# A minibinder at the surface of ribonuclease VapC

The starting design was an 84-residue minibinder that laid a loop and two helices against the bacterial ribonuclease VapC.

Target sequence: MESILVDTSVWVDWFSRKNSHTRQINLLEDYLTEKFPVYTTAVVLQEVVQGVREDHTYLIVKDVLLNVPMLRLDPVEAAIGAADLYRSLRKKGVTIRKSNDCLIAHYAIFYDIPVLHNDADFDQIASHTALRIAV

Starting binder sequence: DEDYYENSDYIDFDLSRRRIRILLKVFKRRFMAFIESFEENNGELDEDDDDDDDYRRRRSRRRFRRIVKIFLRLYNRLRELLKQ

Predicted complex (target, then binder):
Amino acid sequence: MESILVDTSVWVDWFSRKNSHTRQINLLEDYLTEKFPVYTTAVVLQEVVQGVREDHTYLIVKDVLLNVPMLRLDPVEAAIGAADLYRSLRKKGVTIRKSNDCLIAHYAIFYDIPVLHNDADFDQIASHTALRIAV
Amino acid sequence: DEDYYENSDYIDFDLSRRRIRILLKVFKRRFMAFIESFEENNGELDEDDDDDDDYRRRRSRRRFRRIVKIFLRLYNRLRELLKQ
């Protein structure tokens, strides 16, 4: 099974009880249990942990994500790549309101790794770019 | 355009016992693979070779101990969740 980059939306769903049966959650659990490579990024880590209110839970979620392999890019290169992606989509009439989604997509395109997500922004990006979607 | 979750200032995280057990299994497996890889790369752990790479062995051992500490911290935190 090919490596995946897991987006914020799927991590949040997985850490909560509300979306226990989605295709995205099932795939994440298969990857975790079957030794297939799962990746995150620093921006995904930030988005997930900043949404955790309770300090005890925050420490646990943070430690879990710190033990997931992390894709890395030079921050300036990543910023430029994300901005270029956003601008190219705008020229095609597509506005991605969450700028971090373009940053996450840039990581996925750069490393040629499909993204696992529950956020329609990534479907829009994929329809106009080299971004691949895991499910 | 106010269908955002602004009346909720946070995301309610509540990790099920099943998912905690998944994390324990996954991270224990990854930790065991790390130990095995460390032994292979440092193959002769009890070897007292007289080569002059002592600072590299000390740096390798420090990194090893740090990773063990990080794993034990996570493992203990997950175990505490299961007690609730």

Every structure here was predicted, and each effect on binding reflects a model's assessment of the interface, with nothing measured.

In the binder's loop, Phe13 sat among the target's Phe15, Val48, Val52, Thr57 and Val61, while Ile11 and Asp14 made backbone hydrogen bonds. The binder's second helix crossed target Trp14, Leu32 and Val64, with Arg18 and Arg19 pairing with target Glu29. Its third helix covered target Ile60, Asp63 and Asn67.

## Arg19Asn and Arg30Lys

The first mutant, Arg19Asn with Arg30Lys, left computed binding about the same and was not kept. Arg19 had formed a salt bridge with target Glu29 and a hydrogen bond to the Trp14 backbone. The shorter, neutral asparagine lost both but still lay against Trp14, suggesting that those polar links were dispensable. Position 30 only grazed the target with either side chain.

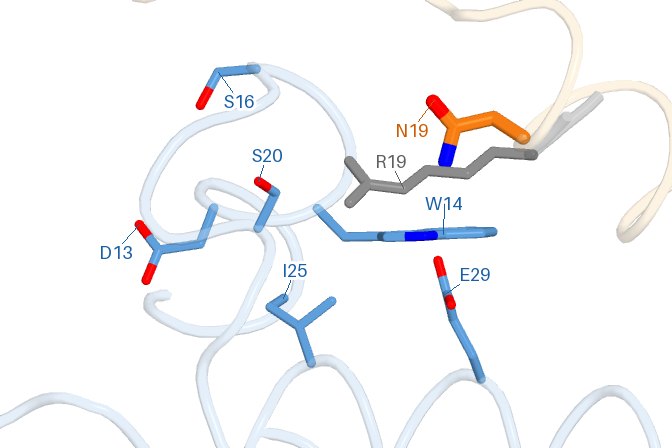
Arg19Asn near target Trp14 and Glu29, with the old side chain gray, the new one orange and target residues blue. Only one of the repeated predictions is pictured each time, with dashes for its possible hydrogen bonds; the text counts only contacts that most of the models share.

## Tyr10Gly and Arg29Glu

With Tyr10Gly and Arg29Glu, the modelled interaction got stronger, making this the best design so far. Binder Arg29 had lain against target Lys35, like charge beside like. Glutamate gave up a hydrogen bond to the target's Leu32 backbone but formed a salt bridge with the lysine.

In the loop, glycine lost the tyrosine's packing on target Arg53, which now made a backbone hydrogen bond with binder Ile11 and a salt bridge with binder Asp12. Better charge matching, a more flexible loop or both could explain the gain.

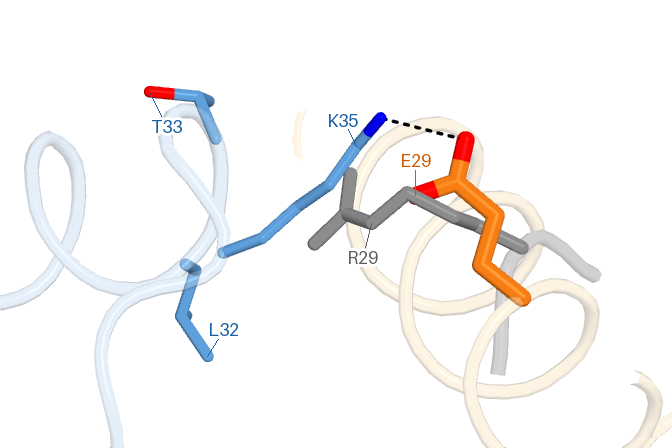
Arg29Glu beside target Leu32, Thr33 and Lys35.

## Tyr4Glu and Leu74Trp

Computed binding fell sharply with Tyr4Glu and Leu74Trp, and no reliable pose emerged. In the best design so far, Tyr4 of the first helix rested on target Val12, and Leu74 of the third fitted against target Asp63, Val64 and Asn67. A charge beside the valine or an oversized ring in the leucine's place might have been responsible. The pair was dropped.

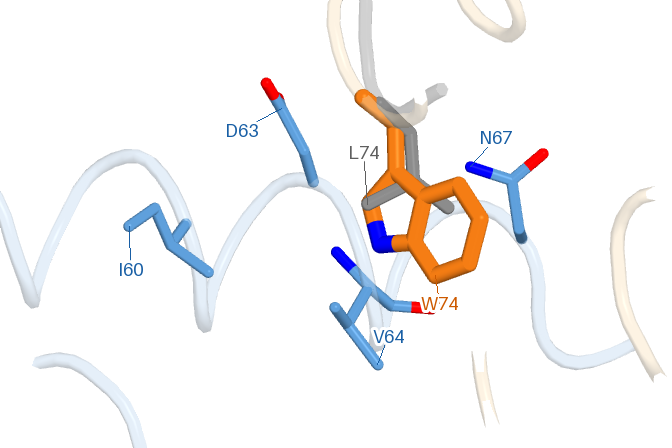
Leu74Trp with target Ile60, Asp63, Val64 and Asn67.

## Asp9Tyr and Arg19Tyr

Asp9Tyr with Arg19Tyr was predicted to weaken binding greatly and was set aside. Asp9 had only brushed target Arg53, whereas Arg19 reached Trp14 and Glu29. Since asparagine had been tolerated at position 19, the lost salt bridge seemed an insufficient explanation. A rigid ring may have fitted poorly at either site, though the mutant's placement was too uncertain to tell.

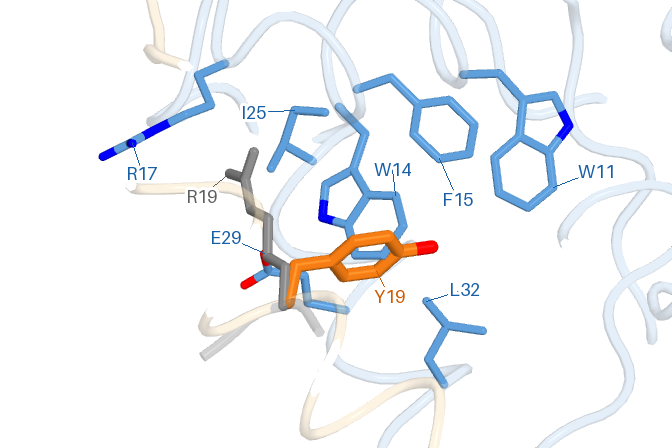
Arg19Tyr, laid onto the earlier design's pose, near target Trp14, Arg17 and Glu29.

## Phe13Leu and Arg18Tyr

The modelled interaction became far weaker with Phe13Leu and Arg18Tyr, so neither was retained. Phe13 had filled a largely nonpolar pocket lined by target residues including Val12, Phe15, Val48 and Val61. Leucine offered less surface to fill it, and tyrosine could not reproduce Arg18's salt bridge with target Glu29. Either could have cost the mutant its defined pose.

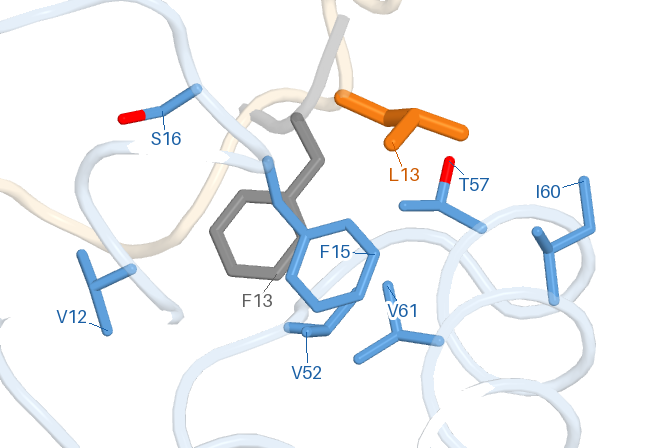
Phe13Leu among target Val12, Phe15, Val52, Thr57 and Val61.

## Tyr4Ala and Leu23Val

Tyr4Ala and Leu23Val together sent computed binding steeply down and were discarded. Both trimmed side chains that had covered nonpolar target surface: Tyr4 on Val12, and Leu23 on Trp14 and Val64. Valine is also less favorable in a helix than leucine. The model could not place the mutant with confidence, so lost packing remained an inference.

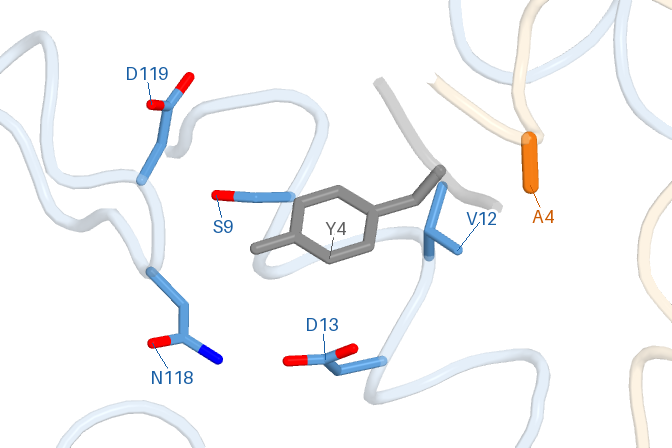
Tyr4Ala, superimposed on the earlier pose, near target Ser9, Val12 and Asp13.

## Asp1Glu, Glu6His and Asp14Asn

The triple mutant Asp1Glu, Glu6His and Asp14Asn was predicted to weaken binding and was not adopted. Positions 1 and 6 had no stable target contact before or after. Asn14 kept the backbone hydrogen bond with target Phe15 and still touched Arg17, but without a charge it lost the salt bridge to that arginine. Binder Ile11 also lost its backbone bond with target Arg53. Neutralizing Asp14 was the likeliest cause, although it was not tested alone.

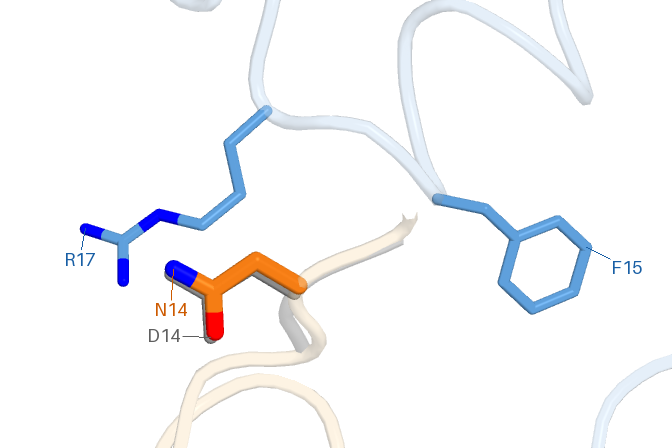
Asp14Asn beside target Phe15 and Arg17.

## Phe27Met and Arg73Trp

Computed binding went far down for Phe27Met with Arg73Trp, and the mutant was abandoned. Phe27 had presented a flat ring to target Val64 and Asn67, while Arg73 formed a salt bridge with target Asp63. The mutations substituted a flexible chain for the ring and uncharged bulk for the cation. With no dependable pose, their effects could not be separated.

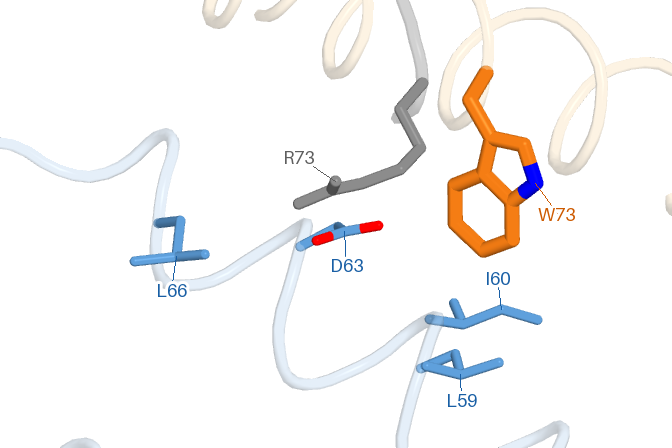
Arg73Trp near target Leu59, Ile60, Asp63 and Leu66.

## Tyr4Asn and Arg18Lys

Tyr4Asn and Arg18Lys made the modelled interaction weaker, left the pose uncertain and were not carried forward. Lysine preserved the charge that Arg18 had offered target Glu29, though with less reach. Asparagine was a small, polar substitute for the ring on target Val12. Every replacement of Tyr4 had accompanied a decline, but always alongside another interface mutation.

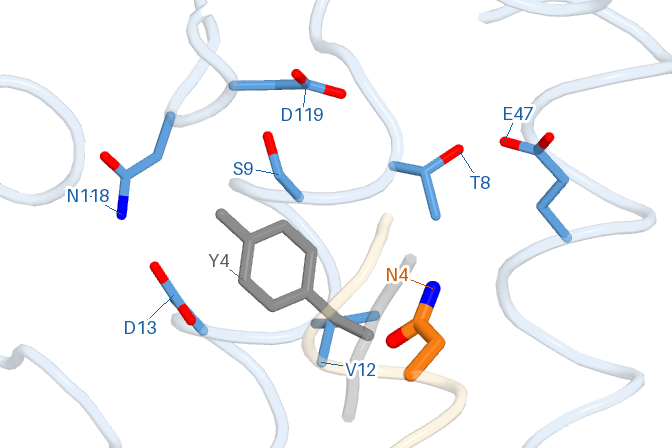
Tyr4Asn near target Thr8, Ser9, Val12 and Asp13.

## Phe13Trp and Phe27Leu

A large drop in computed binding followed Phe13Trp and Phe27Leu, which were rejected. No convincing pose was found. Tryptophan may have overfilled the pocket by target Phe15 and Val48, or leucine may have covered Val64 and Asn67 less well than Phe27 had. With the earlier Phe13Leu mutant, this hinted at a pocket sized for phenylalanine.

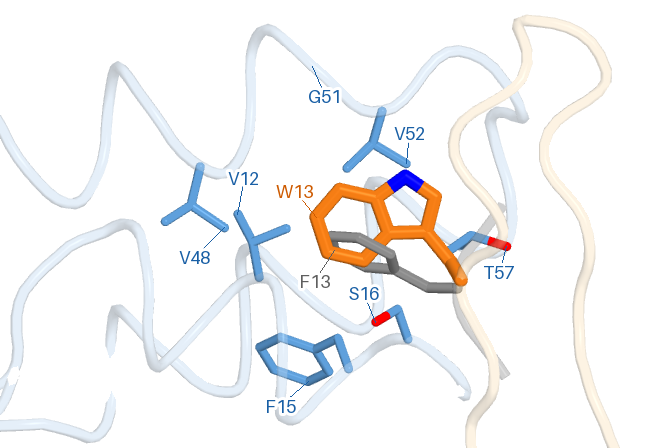
Phe13Trp among target Val12, Phe15, Val48 and Val52.

## Asp1Asn and Leu81Ala

Asp1Asn with Leu81Ala was predicted to strengthen binding greatly, and the mutant became the best design so far. Position 1 still made no lasting target contact. Near the end of the third helix, Leu81 had pressed on target Ile60, whereas alanine only skimmed His56 and Ile60.

Elsewhere, binder Tyr4, Arg19 and Arg30 gained packing on target Thr8, Arg17 and Lys35, respectively, while binder Ile22 left target Thr33. The smaller side chain may have let the binder settle differently, but the contacts did not clearly explain so large a gain.

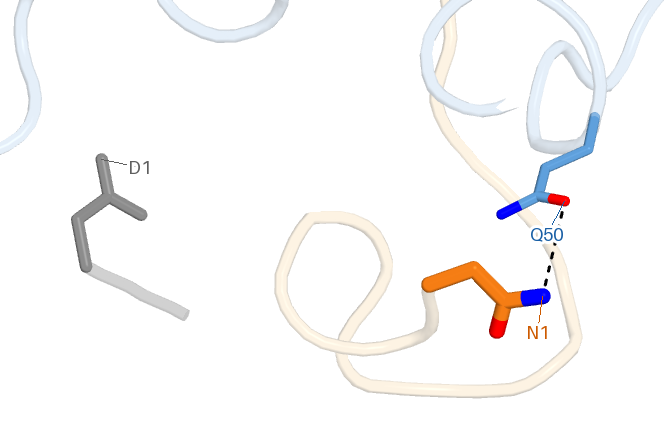
Asp1Asn with target Gln50, the old binder laid onto the new pose.

## Leu23Arg and Arg30Ser

The modelled interaction weakened severely with Leu23Arg and Arg30Ser, and both were left behind. Leu23Arg put a charge where leucine had met the nonpolar target residues Trp14 and Val64. Arg30 had by now come to lie along target Lys35 and hydrogen-bond to the Phe36 backbone, a distance serine was unlikely to span. Both explanations were tentative, as the mutant had no trustworthy pose.

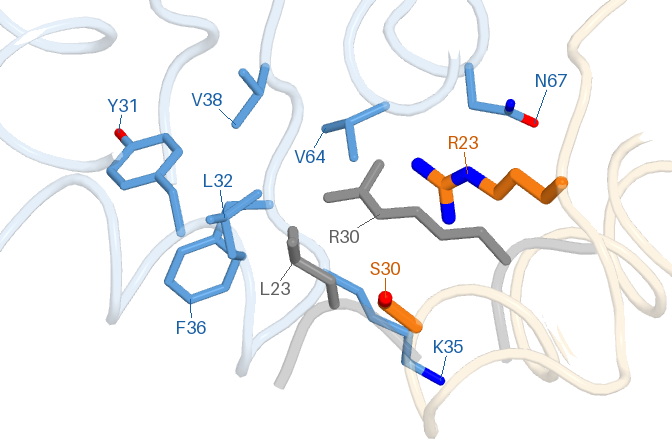
Arg30Ser and Leu23Arg, overlaid on the earlier pose, near target Leu32, Lys35, Phe36 and Val64.

## Leu74Met and Leu78Asn

For Leu74Met with Leu78Asn, computed binding went down heavily, and the previous design stood. Methionine kept position 74 nonpolar but changed the shape offered to target Asp63, Val64 and Asn67. Leu78 had scarcely reached target Ile60, so any harm from asparagine may have come through destabilizing the binder's helix. The pose was too doubtful to decide.

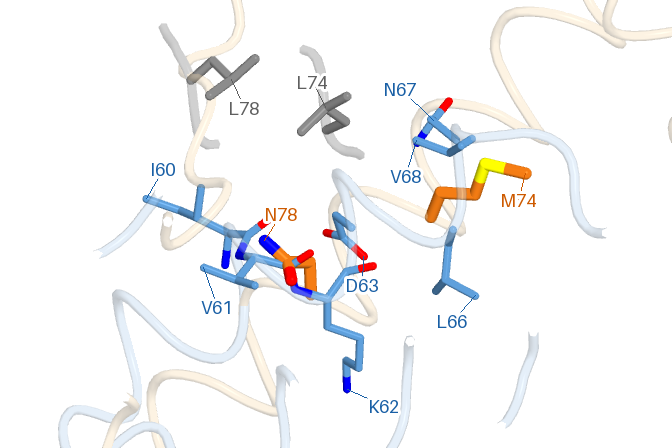
Leu74Met and Leu78Asn, placed on the earlier pose, near target Ile60, Asp63 and Asn67.

## Asn7Phe, Arg19Lys and Val26Ala

Computed binding went up with Asn7Phe, Arg19Lys and Val26Ala, and all three entered the best design so far. Lys19 lacked the arginine's salt bridge with target Glu29, but kept its packing and backbone hydrogen bond at Trp14 and added a bond to the Ser16 backbone. Ala26, a good helix former, still touched target Leu32, and binder Ile22 gained packing there. Position 7 had no consistent target contact as either residue. No single mutation could be credited.

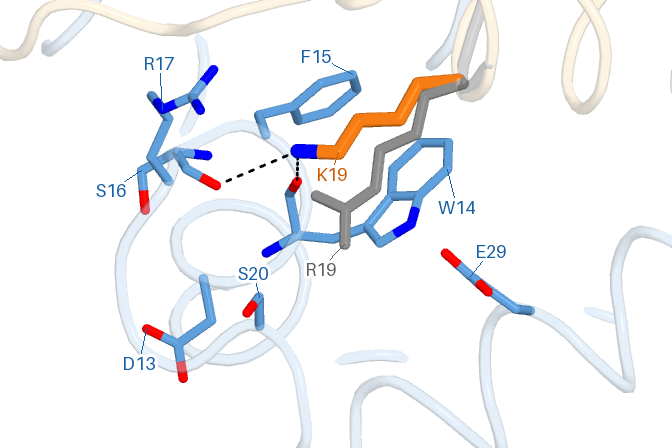
Arg19Lys near target Trp14, Ser16, Arg17 and Glu29.

## Phe27Leu and Leu74Ile

Phe27Leu combined with Leu74Ile was predicted to weaken binding drastically and was not kept. Phe27 had spanned target Val64, Asn67 and Val68, but leucine merely brushed Asn67. Ile74 retained Asp63 and Asn67 yet also lost Val64. Binder Arg30 gave up its hydrogen bonds to the target's Tyr31 and Leu32 backbones. Both replacements were hydrophobic, which suggested that this patch needed a particular shape as well.

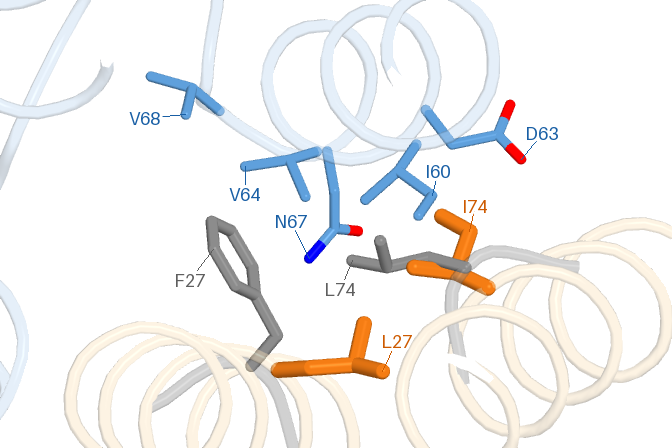
Leu74Ile and Phe27Leu beside target Asp63, Val64, Asn67 and Val68.

## Arg30Glu and Phe71Leu

Arg30Glu and Phe71Leu made the modelled interaction much weaker and were dropped. Arg30 had hydrogen-bonded to the backbones of target Tyr31, Leu32 and Phe36. Glutamate, unable to donate such bonds, made no steady contact despite the nearby target Lys35. Position 71 lost its backbone hydrogen bond to target Asn67, and binder Phe27 slipped off target Val64 and Val68. Either mutation might have loosened that packing.

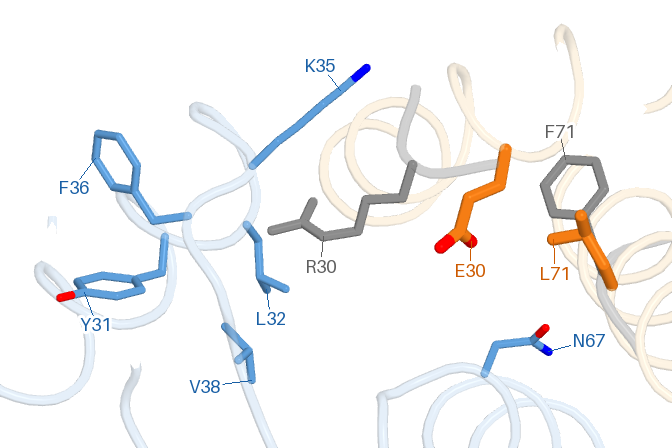
Arg30Glu and Phe71Leu near target Tyr31, Leu32, Phe36 and Asn67.

## What VapC asks of a binder

The best design overall carried Asp1Asn, Asn7Phe, Tyr10Gly, Arg19Lys, Val26Ala, Arg29Glu and Leu81Ala. Its interface was confidently modelled, and its predicted binding was far stronger than at the start.

Final binder sequence: NEDYYEFSDGIDFDLSRRKIRILLKAFKERFMAFIESFEENNGELDEDDDDDDDYRRRRSRRRFRRIVKIFLRLYNRLREALKQ

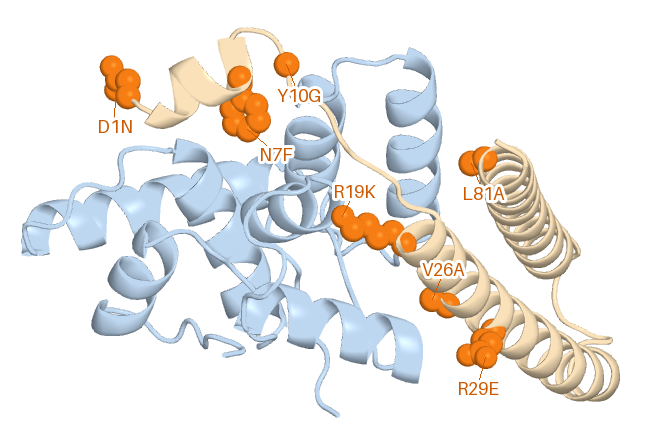
The final complex, with the target pale blue, the binder pale orange and side chains that differ from the start as orange spheres.

Because mutations came in groups, preferences at single positions were inferred. The predictions favored closely fitted nonpolar side chains on the binder: Phe13 in the pocket by target Phe15, Leu23 against Trp14 and Val64, and Phe27 and Leu74 around Val64 and Asn67. Tyr4 also appeared worth keeping.

Around these, they favored acidic binder residues at 12, 14 and 29, facing target Arg53, Arg17 and Lys35, and arginines at 18, 73 and 77, facing target Glu29 and Asp63. Long hydrogen-bond donors, Lys19 and Arg30, suited the target's exposed backbone, while small residues served at 10, 26 and 81. The predictions argued against resizing or reshaping the central nonpolar side chains, placing charge among them, neutralizing Asp14, or putting a short or acidic residue at position 30.